# Side-chain swaps in a minibinder against a viral protein

The target was the phage tail assembly chaperone-like domain-containing protein of Micromonas pusilla virus 12T.

Target sequence: MDGVTHELTLEEIAAQKVIEDRKSDARKKLRSERDTLINATDKYAFMDYPINQETRKKWNYYRQHLRDLPAMSSPDLDADGNLTGVEWPTPPQ

Starting binder sequence: QNYFYEFLKKYSIFKELKELLKDYPELAEFIKEMLYDFYDSMIYYAFDLYIERPSDAKELFEKLIKIFKNEGEDDLEDLAIKYYNKILSQ

None of these binders was made or assayed, and all structures and outcomes are predictions.

## 1. Lysine 82 to histidine

Swapping lysine 82 to histidine gave a mutant that greatly underperformed the starting design in silico. Lys82, in binder helix 4, had no steady contact with the target, yet the mutant could not be placed with confidence. The contacts did not explain the loss. The starting design remained the template, the best design so far and the basis for the next mutant.

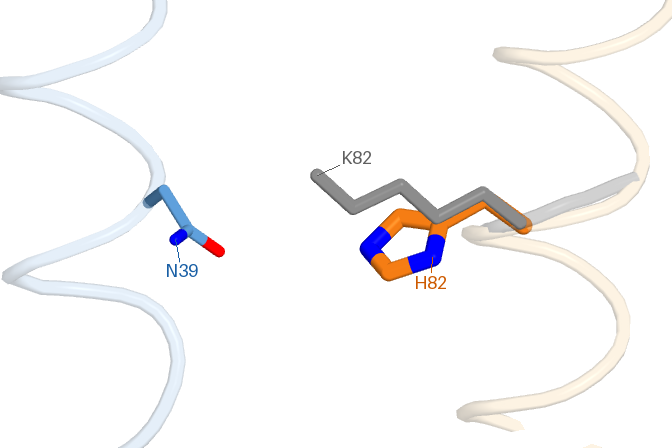
Lysine 82 to histidine, with the old side chain in gray, the new one in orange and target Asn39 in blue. Each close-up shows one of several predicted models, with close polar atoms joined by dashes; the text follows the consensus of the predictions, so the two can differ.

## 2. Aspartate 37 to glutamate, tyrosine 45 to glutamine

Aspartate 37 to glutamate and tyrosine 45 to glutamine, both in binder helix 2, together underperformed the template by a wide margin. Asp37 had formed salt bridges with target Arg27 and Arg31 and rested against Pro70, while the binder's Tyr45 had lain against target Arg67. No reliable complex emerged. Either the longer acid or the missing aromatic ring could have been responsible.

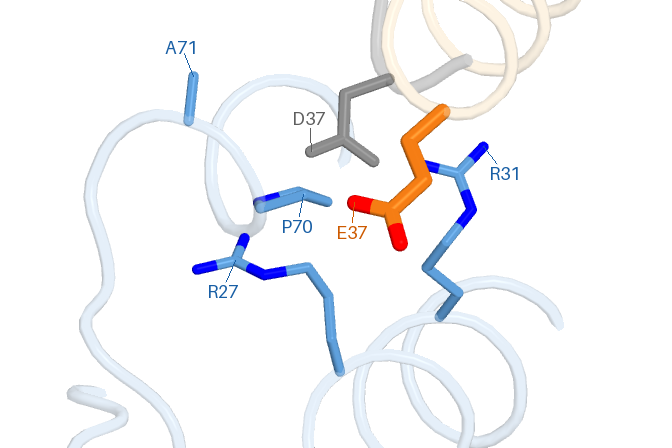
Aspartate 37 to glutamate, beside target Arg27, Arg31, Pro70 and Ala71.

## 3. Isoleucine 51 to serine

With isoleucine 51 changed to serine, the binder outperformed the template in silico. Both side chains at this helix 2 position touched Met47 in a target loop, so the contacts left the gain unexplained. A branched hydrophobic group was apparently unnecessary there. Ser51 was carried forward.

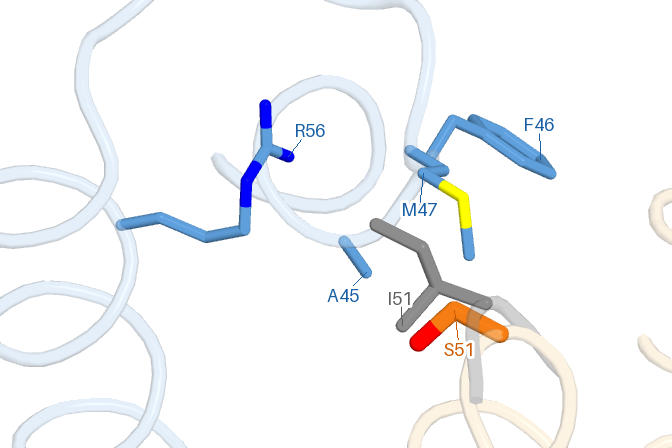
Isoleucine 51 to serine, with target Ala45, Phe46, Met47 and Arg56.

## 4. Lysine 86 to glutamine

The lysine 86 to glutamine mutant underperformed severely in silico. From binder helix 4, Lys86 had made a salt bridge with target Asp42 and a hydrogen bond to target Asn39. Glutamine can donate hydrogen bonds but carries no charge, and the mutant had no dependable modelled position on the target. This suggested that a positive charge near Asp42 mattered.

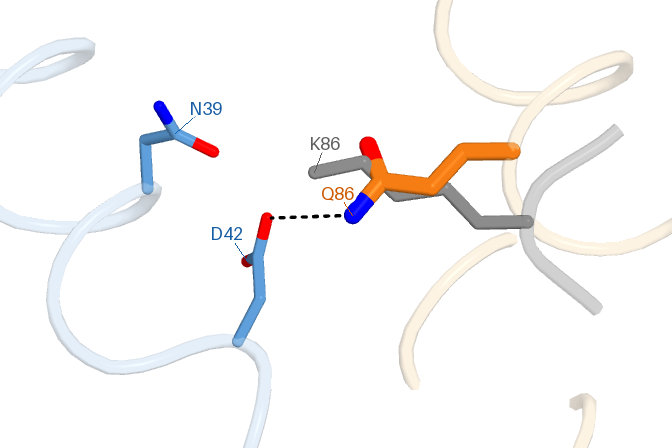
Lysine 86 to glutamine, near target Asn39 and Asp42.

## 5. Tyrosine 83 to arginine

Changing tyrosine 83 to arginine, also in helix 4, produced a mutant that outperformed the template in silico. Tyr83 had leaned on target Asp42 and hydrogen-bonded to it. Arg83 formed a salt bridge with that acid and added a hydrogen bond to target Asn39. Nearby, binder Lys86 settled against target Asp42, and binder Ile87 against target Phe46.

The charge pairing and added packing probably outweighed two apparent costs: Arg83 lay near the similarly charged target Arg63, and binder Glu33 lost a salt bridge to target Arg31. Arg83 joined Ser51 in the template.

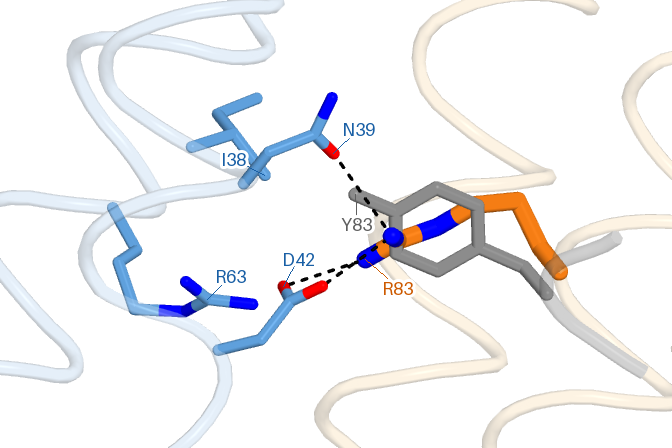
Tyrosine 83 to arginine, among target Ile38, Asn39, Asp42 and Arg63.

## 6. Phenylalanine 47 to leucine

A swap of phenylalanine 47 to leucine greatly underperformed the template. The Phe47 ring, on binder helix 2, had nestled against target Asp42, Ala45 and Phe46, whereas leucine only grazed Asp42 and Arg63. Binder Ser51 also lost contact with target Met47, although binder Glu33 regained its bridge to target Arg31. Hydrophobicity alone seemed insufficient without the reach and broad face of a ring.

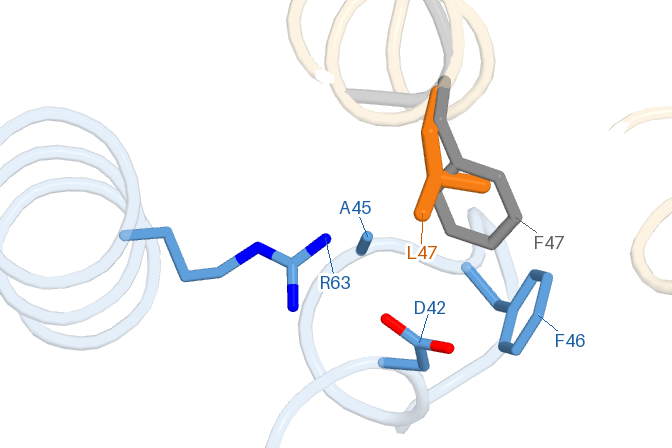
Phenylalanine 47 to leucine, with target Asp42, Ala45, Phe46 and Arg63.

## 7. Phenylalanine 47 to glutamine

The next mutant, phenylalanine 47 to glutamine, also underperformed heavily in silico. Gln47 hydrogen-bonded to target Asp42 but did not reproduce the ring's packing, and binder Ile87 came away from target Phe46. Binder Arg83 was no longer close to target Arg63. Neither that relief nor the new polar contact appeared to repay the lost nonpolar packing.

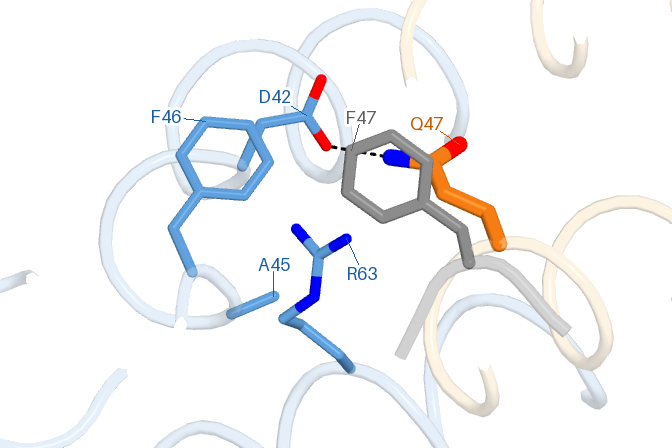
Phenylalanine 47 to glutamine, with target Asp42, Ala45, Phe46 and Arg63.

## 8. Glutamine 1 to leucine, aspartate 37 to threonine

Glutamine 1 to leucine, combined with aspartate 37 to threonine, roughly matched the template in silico. Neither residue at the binder's N terminus made a lasting target contact. Thr37 stayed against target Pro70 and Ala71 but gave up the salt bridges to Arg27 and Arg31. Those bridges seemed dispensable in this setting, perhaps because water competes well for surface charges. Neither swap was kept.

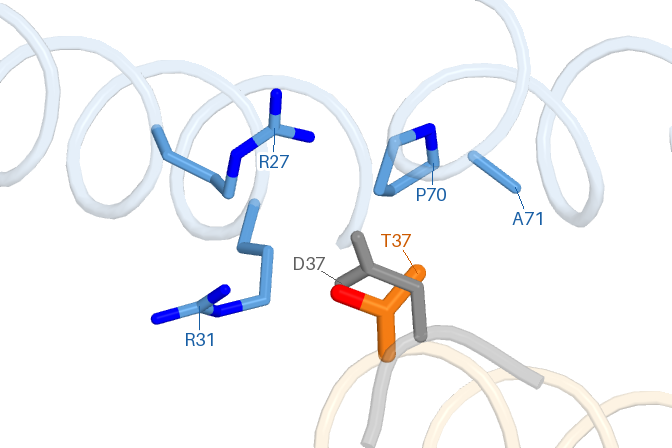
Aspartate 37 to threonine, beside target Arg27, Arg31, Pro70 and Ala71.

## 9. Tyrosine 44 to asparagine, serine 51 to isoleucine

Pairing tyrosine 44 to asparagine with serine 51 to isoleucine made the binder underperform drastically in silico. Tyr44, on helix 2, had spread across target Arg34, Ile38 and Arg67 and hydrogen-bonded to Asp35, while binder Ser51 had touched target Met47. The mutant yielded no trustworthy complex. Asparagine was probably too short to do the tyrosine's work, but the second swap reversed an earlier gain, so the blame could not be apportioned.

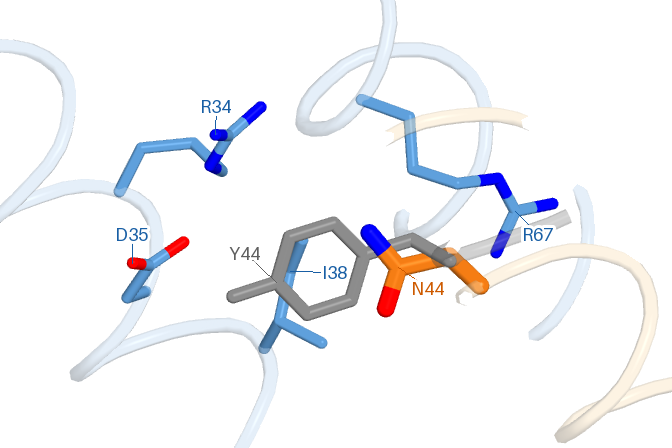
Tyrosine 44 to asparagine, among target Arg34, Asp35, Ile38 and Arg67.

## 10. Lysine 86 to valine

On changing lysine 86 to valine, the binder underperformed the template. Lys86 had both lain against target Asp42 and paired with its charge. The short, neutral valine merely brushed target Phe46, and binder Ile87 lost its contact with that ring. As with glutamine, the result pointed to a preference for a long, positive side chain here.

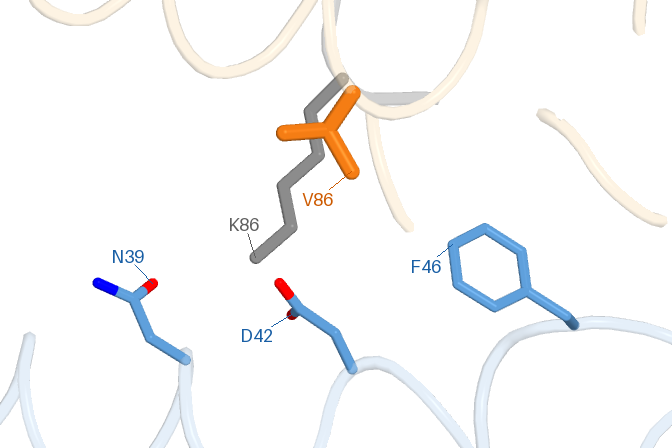
Lysine 86 to valine, near target Asn39, Asp42 and Phe46.

## 11. Serine 41 to glutamine, serine 51 to methionine

A mutant carrying serine 41 to glutamine and serine 51 to methionine came out about level with the template. Ser41, in binder helix 2, had hydrogen-bonded to target Asp68 and the backbone of target Arg67, and glutamine kept only the bond to Asp68. Binder Met51 still touched target Met47 and also reached Arg56. The swaps may each have been neutral or may have offset one another, and the template kept both serines.

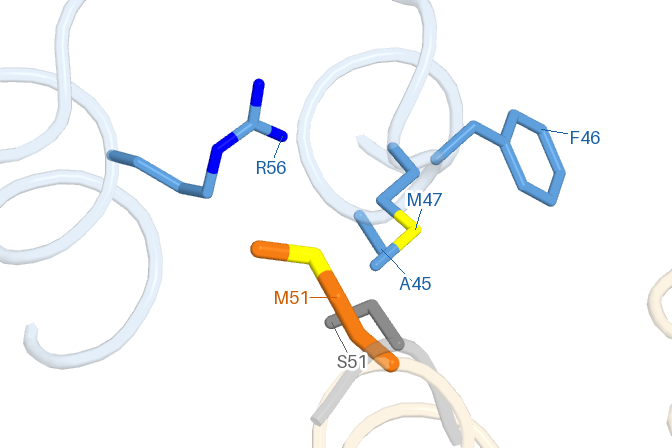
Serine 51 to methionine, with target Ala45, Phe46, Met47 and Arg56.

## 12. Serine 41 to glycine

Serine 41 to glycine made little difference in silico. Without the hydroxyl, the hydrogen bonds to target Arg67 and Asp68 disappeared, leaving only a glancing contact with Arg67. This single swap suggested that those bonds added little net predicted affinity. The template was unchanged.

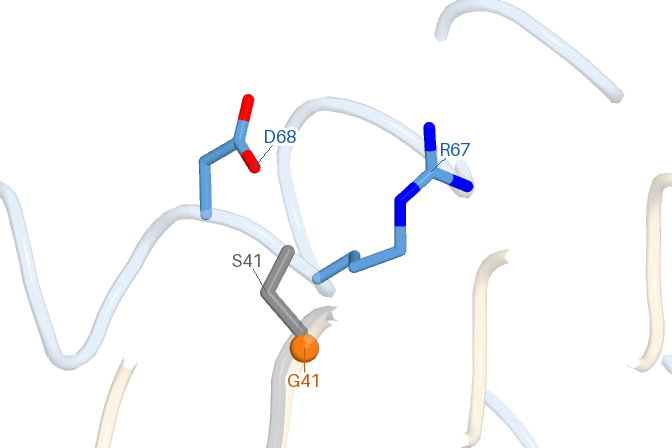
Serine 41 to glycine, beside target Arg67 and Asp68.

## 13. Methionine 42 to asparagine, lysine 58 to isoleucine

Together, methionine 42 to asparagine and lysine 58 to isoleucine outperformed the template in silico. These positions, in binder helices 2 and 3 respectively, had no steady target contact before or after. An effect on the binder's own fold was possible, but the contacts supplied no explanation, and neither swap could be credited alone. Both entered the template.

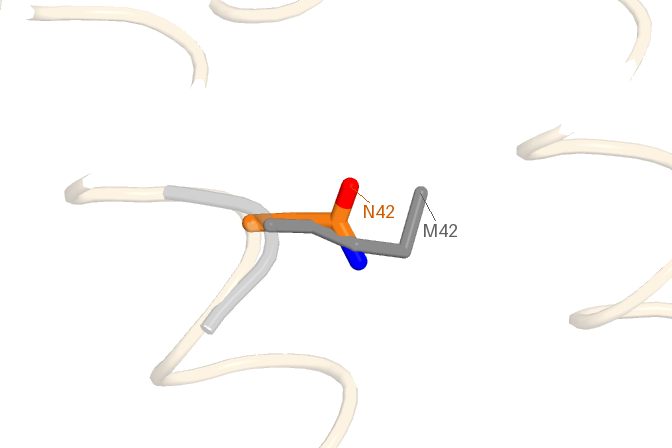
Methionine 42 to asparagine, with no target residue near enough to be drawn.

## 14. Asparagine 42 to glutamine, glutamate 52 to glutamine

The binder with asparagine 42 to glutamine and glutamate 52 to glutamine performed about as well as the new template. Neither helix 2 position engaged the target consistently in either form. Binder Tyr44 stopped packing against target Asp35, with no evident net cost. The swaps were not retained.

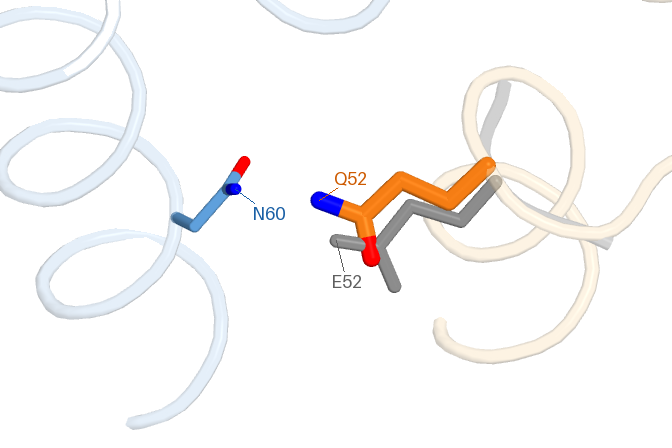
Glutamate 52 to glutamine, with target Asn60.

## 15. Aspartate 37 to threonine, arginine 83 to histidine

Combining aspartate 37 to threonine with arginine 83 to histidine gave a mutant that underperformed by a large margin in silico. Binder Asp37 had bridged to target Arg27 and Arg31, while binder Arg83 had engaged target Asn39 and Asp42. The mutant's placement was too uncertain to assign new contacts.

Because Thr37 had been tolerated in an earlier template, suspicion fell on histidine, which is shorter than arginine and mostly uncharged at neutral pH. It was never tried alone, however, and removing salt bridges at both sites at once might have been the cause.

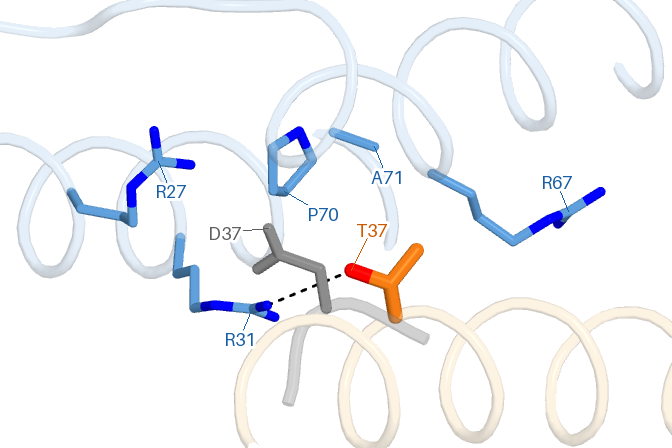
Aspartate 37 to threonine, with target Arg27, Arg31, Arg67, Pro70 and Ala71.

## 16. Phenylalanine 47 to tryptophan, serine 51 to aspartate

Phenylalanine 47 to tryptophan, alongside serine 51 to aspartate, underperformed the template in silico. Trp47 still packed against target Asp42 and Phe46 and hydrogen-bonded to the Asp42 backbone, but it lost Ala45. Binder Asp51 touched target Phe46 and Met47 and hydrogen-bonded to the Met47 backbone.

Elsewhere, binder Glu33 lost a salt bridge to target Arg27, and binder Lys86 no longer rested against target Asp42. The larger ring or the new charge may have shifted the fit enough to outweigh the added hydrogen bonds.

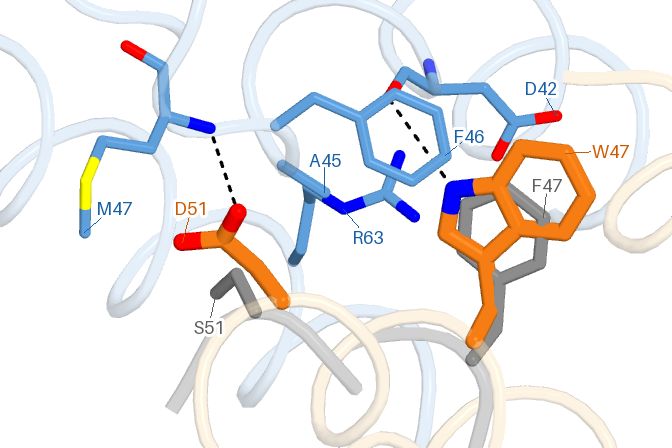
Phenylalanine 47 to tryptophan and serine 51 to aspartate, with target Asp42, Ala45, Phe46, Met47 and Arg63.

## The final design and what the predictions favored

The best design was mutant 13, which far outperformed the starting binder in silico and had a confidently predicted interface. It carried isoleucine 51 to serine, tyrosine 83 to arginine, methionine 42 to asparagine and lysine 58 to isoleucine.

Final binder sequence: QNYFYEFLKKYSIFKELKELLKDYPELAEFIKEMLYDFYDSNIYYAFDLYSERPSDAIELFEKLIKIFKNEGEDDLEDLAIKRYNKILSQ

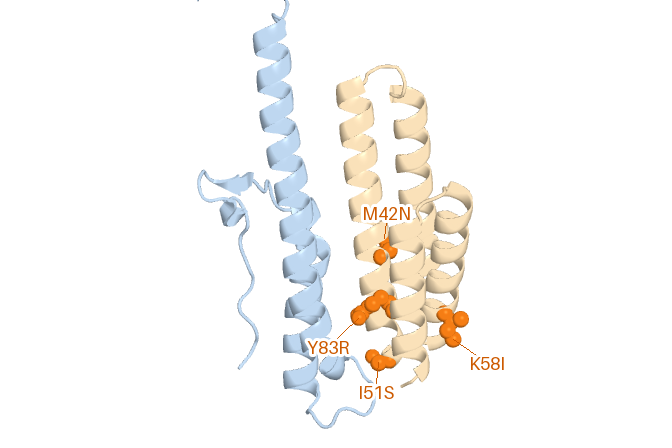
The final complex, with the target in pale blue, the binder in pale orange and side chains that differ from the start as orange spheres.

The predictions favored an aromatic center on binder helix 2. Phe47, against target Asp42, Ala45 and Phe46, was preferred to both leucine and glutamine. Binder Tyr44 covered target Ile38 and the neighboring arginines, although its contribution was never isolated. Around these rings, binder acids met target arginines: Asp40 paired with Arg34, and Asp48 with Arg63 and Arg67, though neither acid was varied. Binder position 37 accepted aspartate or, with Arg83 present, threonine. Position 41 was tolerant, and serine was favored over isoleucine at 51.

On binder helix 4, the predictions favored long, positive side chains, Arg83 and Lys86, converging on target Asp42. The clearest things to avoid were removing the ring at binder position 47, neutralizing position 86, and assuming that a residue without target contacts, such as Lys82, could be swapped freely.